Substitutions in a nanobody designed against FliJ

The target was the flagellar FliJ protein from Rhodobacterales: MSGRHADLARLTGMVYRLRQSEMQALRAEEQKLRAALAEMDESRRASARTNHDRPERRASGADVAWQAWLDARQRTLNMELARLLARKEPVEHRLRQAFGRDRAARELEKRAGKTARARHSGQEWQ

The starting nanobody, numbered sequentially along its chain, was: QVQLVESGGGLVQAGGSLRLSCAASGRTFSLLIVGWFRQAPGKEREIVGAILLPGGDTYYADSVRGRVTISRDYAQNTVYLQMNSLKPEDTAVYYCAADPEVSPDFLDSLSGADYWGQGTQVTVSS

All structures and binding effects here are model predictions, and experiments might show something different.

In the first trial, introducing Leu32Met, Leu52Phe, Ser103Asn and Leu107Phe into the binder sharply decreased its predicted affinity. The replaced leucines had covered a largely nonpolar stretch of target helix: Leu32 in CDR1 met Val15, Leu52 in CDR2 met Met14, Val15 and Leu18, and Leu107 in CDR3 met Arg4, Asp7, Leu8 and Leu11. The variant could not be placed reliably, and no single substitution could be blamed.

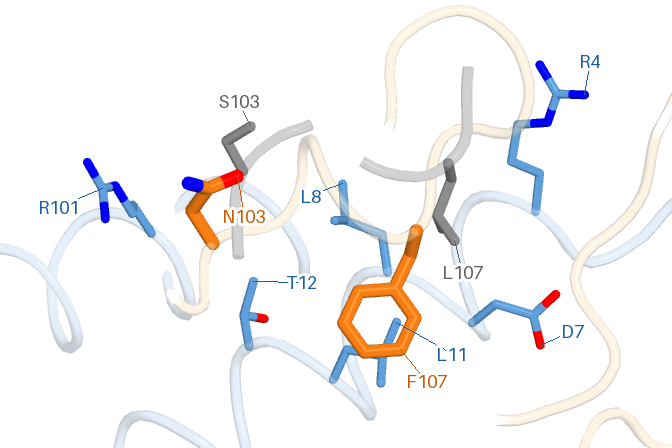
Leu107Phe and Ser103Asn overlaid on the parent pose near target Leu8 and Leu11, with old side chains gray, new ones orange and target residues blue. Throughout, dashed lines are the polar contacts of just the one model drawn; the discussion ignores those that don't recur across predictions.

The mutant combining Leu32Arg, Val102Met, Phe106Ile and Leu107Ile was classed as strongly affinity-reducing in the prediction. In CDR3, Val102 had rested against target Leu11 and Val15, and Phe106 against Leu11. No dependable pose emerged. Reshaping these contacts while putting a charge beside target Val15 may have spoiled the hydrophobic fit.

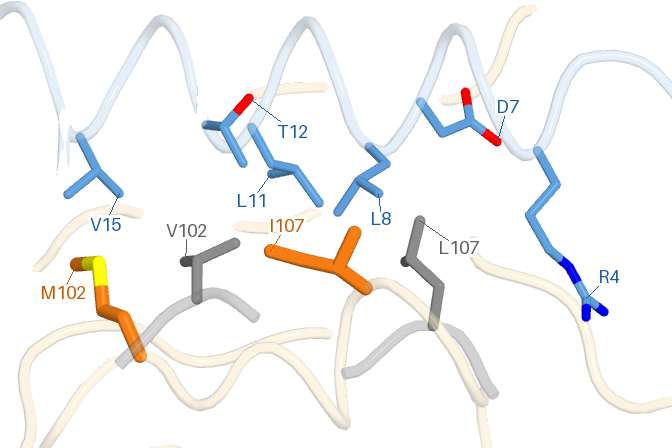
Val102Met and Leu107Ile overlaid on the parent pose near target Leu8, Leu11 and Val15.

Taken alone, Pro54Trp was expected to bind less tightly than the parent sequence. This CDR2 proline had lain against target Leu18, and the variant's position was uncertain. Proline is compact and restrains the backbone, so tryptophan may have crowded the site or loosened the loop.

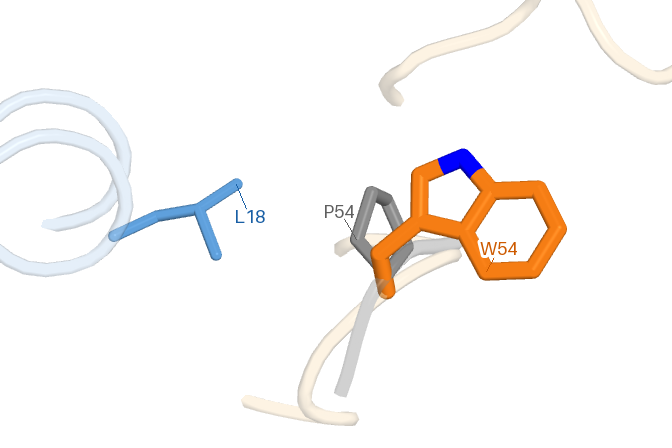
Pro54Trp beside target Leu18.

The binder bearing Leu52Phe and Asp108Tyr was predicted to stick far worse than the parent sequence. No trustworthy complex was obtained. The pair put a rigid ring where Leu52 had fitted against three target side chains, and removed the CDR3 charge that had formed a salt bridge with target Arg4.

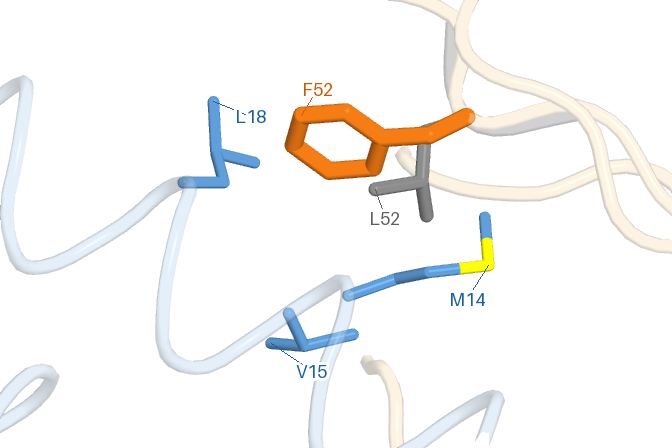
Leu52Phe overlaid on the parent pose at target Met14, Val15 and Leu18.

Introducing Pro104Leu and Asp108Gly increased the modelled affinity, and this variant became the parent sequence. Leu104 in CDR3 lay against target Leu8 as the proline had, perhaps offering it more nonpolar surface. Gly108 only grazed target Arg4, and the binder's Val102 lost contact with target Leu11. The salt bridge from position 108 was apparently dispensable here.

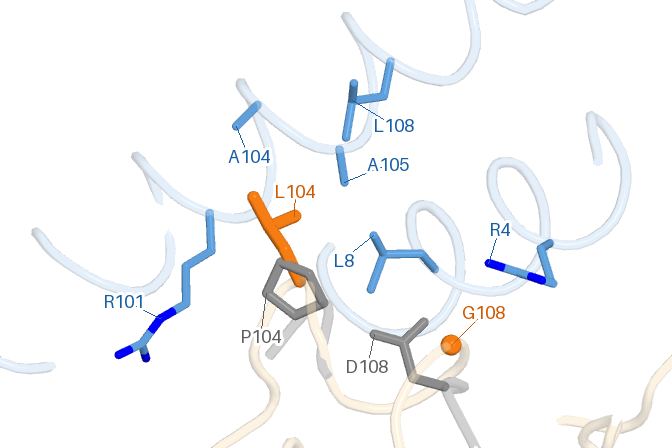
Pro104Leu and Asp108Gly with target Arg4, Leu8 and Arg101.

The next mutant, Tyr59Leu with Leu107Thr, fell in the strongly affinity-reducing class by computation. Tyr59 in CDR2 had hydrogen-bonded to target Asp7 while lying against Asp7, Arg10, Leu11 and Met14. Leucine has neither the hydroxyl nor the broad ring, and threonine offered a smaller, more polar partner for target Leu8 and Leu11. The variant's placement was unreliable.

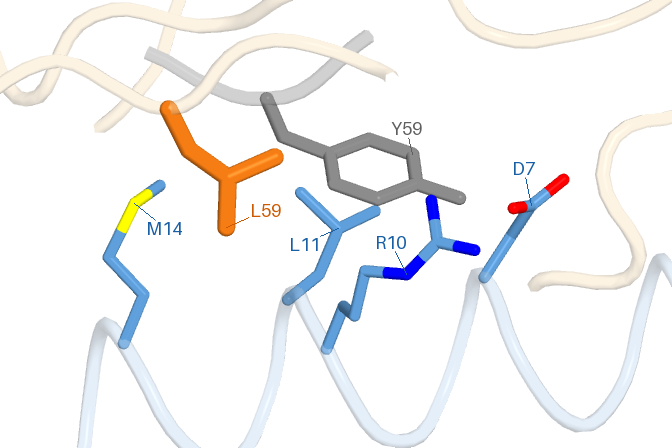
Tyr59Leu among target Asp7, Arg10, Leu11 and Met14.

Taken together, Leu52Lys and Leu107Met were expected to bind much less tightly than the parent sequence. Both leucines had occupied mostly hydrophobic sites, and no convincing pose remained. Burying lysine's charge against target Met14, Val15 and Leu18 would plausibly be costly, although the methionine may also have contributed.

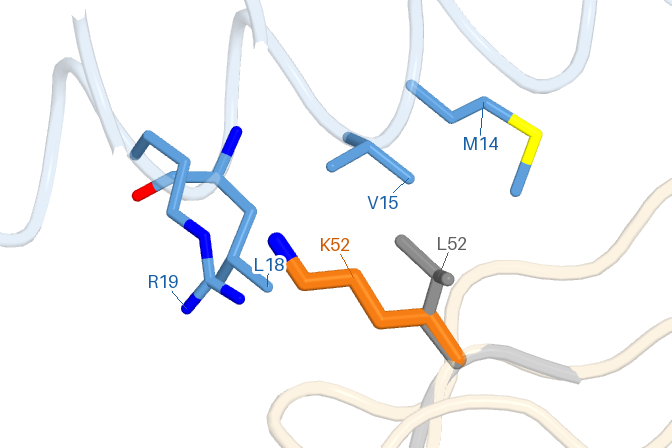
Leu52Lys overlaid on the parent pose near target Met14, Val15 and Leu18.

The binder bearing Tyr59Arg and Leu104Val stuck far worse in the prediction. Its orientation was unresolved. Arginine could in principle pair with target Asp7, but it would replace tyrosine's ring with a positive charge close to target Arg10. The shorter valine may also have covered less of target Leu8.

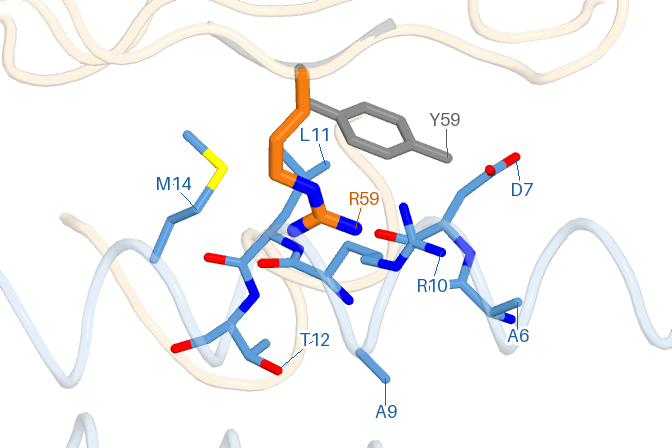
Tyr59Arg overlaid on the parent pose near target Asp7, Arg10, Leu11 and Met14.

Introducing Gly55Asn, Val102Leu, Leu107Val and Gly108Asp raised the predicted affinity, and all four were carried forward. Asn55 gave CDR2 a new contact with target Leu18. Leu102 reached target Leu11, Thr12 and Val15, where valine had reached only Val15. Val107 gave up target Leu11 but touched Arg4, Asp7 and Leu8, while the restored Asp108 merely brushed Arg4. Wider coverage of the helix was a likely explanation, though no substitution was tested separately.

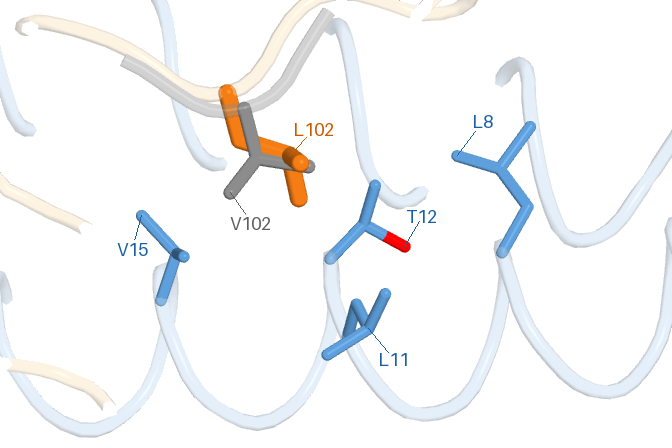
Val102Leu with target Leu8, Leu11, Thr12 and Val15.

The mutant with Leu32Gln and Asp57Glu was computed to be strongly affinity-reducing. Gln32 lost leucine's contact with target Val15, and the binder's Glu101 lost its salt bridges to target Arg19 and Arg101. In CDR2, Glu57 settled against target Met14, which aspartate had only skimmed, and paired with target Arg17. The binder's Asp62 also paired with target Arg10. These new charge pairs seemingly could not offset the losses.

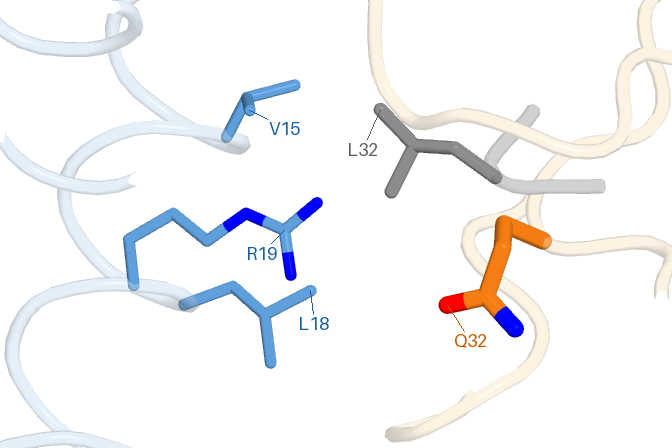
Leu32Gln near target Val15, Leu18 and Arg19.

As a pair, Leu52Ile and Asn55Tyr were expected to bind less tightly than the parent sequence. Tyr55 kept the contact with target Leu18 and added a hydrogen bond to target Glu22, and the binder's Leu104 gained target Ala105. However, Ile52 held only Leu18, losing target Met14 and Val15, perhaps because it branches closer to the backbone. The binder's Leu102 also left Val15, and its Glu101 lost target Arg19.

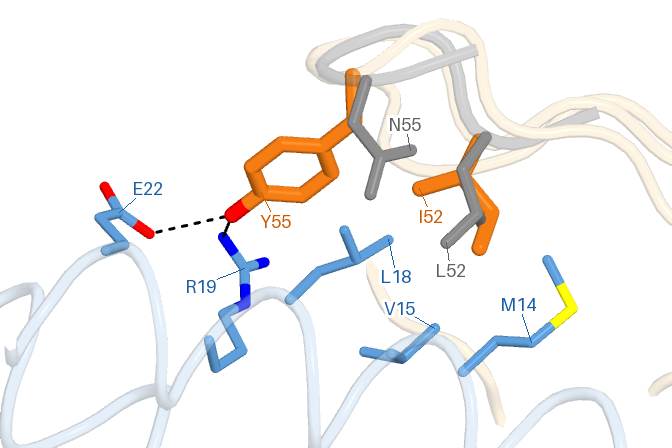
Leu52Ile and Asn55Tyr with target Met14, Val15, Leu18 and Glu22.

The binder bearing Leu110Glu was predicted to stick better, and it became the parent sequence. Neither residue at this CDR3 position touched the target consistently, so direct contacts did not explain the gain. The binder's Val107 acquired a backbone hydrogen bond to target Arg4, suggesting an indirect effect on the loop.

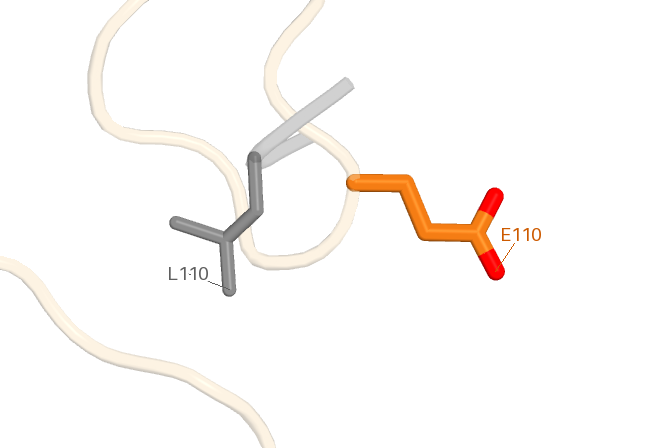
Leu110Glu, with no target residue near enough to be drawn.

Introducing Leu32Glu and Pro54Ser greatly decreased the modelled affinity. The original residues had covered target Val15 and Leu18, and the variant had no reliable pose. A carboxylate and a small hydroxyl side chain were probably poor partners for that nonpolar surface, even with target Arg19 nearby.

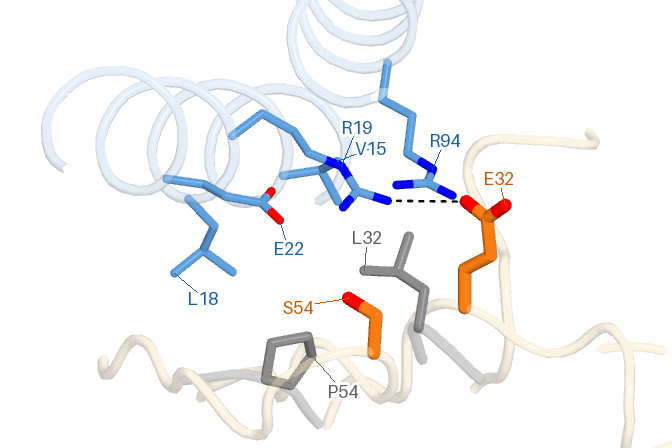
Leu32Glu and Pro54Ser near target Val15, Leu18 and Arg19.

The mutant carrying Ser103Val and Phe106Ser was predicted to be strongly affinity-reducing. In CDR3, Ser103 had just grazed target Leu8 and Phe106 had covered target Leu11, but neither replacement made a lasting contact. The binder shifted, its Leu102 leaving target Thr12 and Val15 and its Glu101 losing target Arg101. The phenylalanine ring may have helped seat the whole loop, though the valine's part was not isolated.

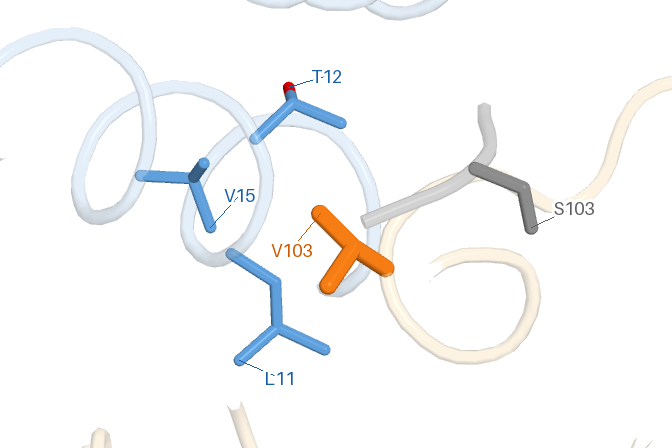
Ser103Val near target Leu11, Thr12 and Val15, with the parent binder overlaid on the new pose.

Taken alone, Leu52Glu was expected to bind far less tightly than the parent sequence. No credible pose was found. Target Met14, Val15 and Leu18, which the leucine had covered, offered no partner for a carboxylate, so burying it was probably unfavorable.

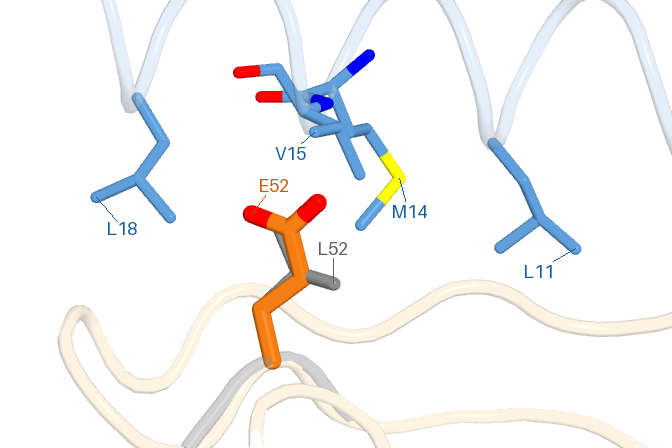
Leu52Glu overlaid on the parent pose near target Met14, Val15 and Leu18.

The binder bearing Leu52Met also stuck far worse in the prediction. Methionine retained contact with target Met14, Val15 and Leu18, and the binder's Leu104 gained target Thr12. Yet the binder's Asn55, Glu101 and Leu102 lost target Leu18, Arg19 and Thr12, respectively. Hydrophobicity alone seemed insufficient at position 52, where leucine's shape may have kept the other contacts aligned.

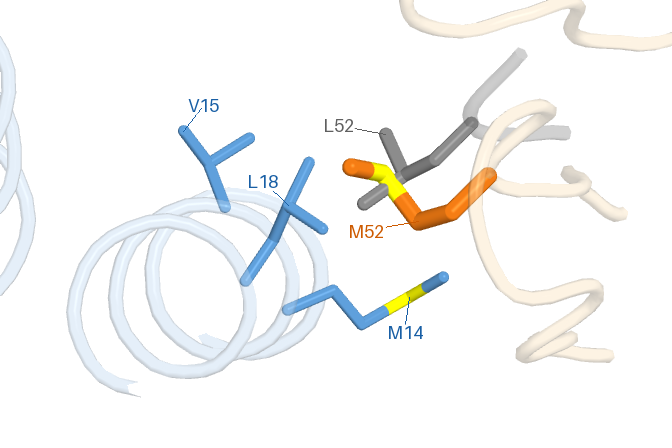
Leu52Met against target Met14, Val15 and Leu18.

The best design overall carried Gly55Asn, Val102Leu, Pro104Leu, Leu107Val and Leu110Glu. It had a confidently modelled interface and was predicted to bind far better than the starting nanobody.

Its sequence was: QVQLVESGGGLVQAGGSLRLSCAASGRTFSLLIVGWFRQAPGKEREIVGAILLPNGDTYYADSVRGRVTISRDYAQNTVYLQMNSLKPEDTAVYYCAADPELSLDFVDSESGADYWGQGTQVTVSS

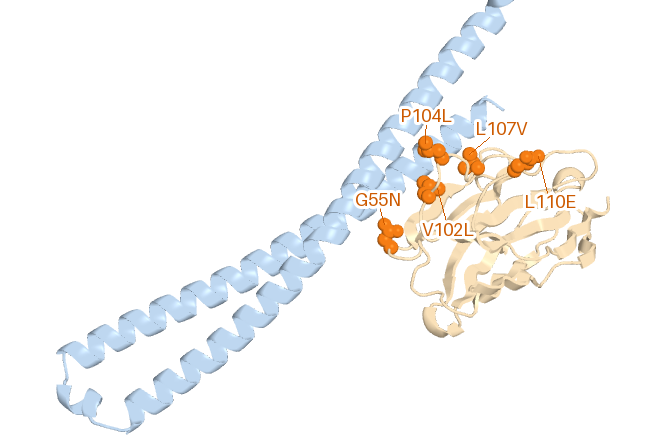
The whole final complex, with the target pale blue, the binder pale orange and side chains that differ from the start shown as orange spheres.

The predictions favored close-fitting nonpolar coverage of the target's Leu8, Leu11, Met14, Val15 and Leu18. On the binder, this meant keeping Leu32, Pro54, Phe106 and especially Leu52, where even methionine fared badly, along with Tyr59, whose ring lay on the helix while its hydroxyl bonded to target Asp7. Gains came with leucines at 102 and 104, a smaller valine at 107 and asparagine at 55, always in combinations, and with glutamate alone at 110, outside the contact surface.

Around this core, the favored design paired acidic residues with target arginines, Glu101 with Arg19 and Arg101 and framework Glu44 with Arg4. The binder's Arg45 and Val107 also made backbone hydrogen bonds to target Arg4, and its Ile47 rested against target Asp7. The predictions argued against charged or polar replacements at binder positions 32 and 52, bulky rings at 52 and 54, and removal of the rings at 59 and 106, although much of that evidence came from combined substitutions. They also disfavored variants that gained peripheral salt bridges or hydrogen bonds while giving up contact with target Val15.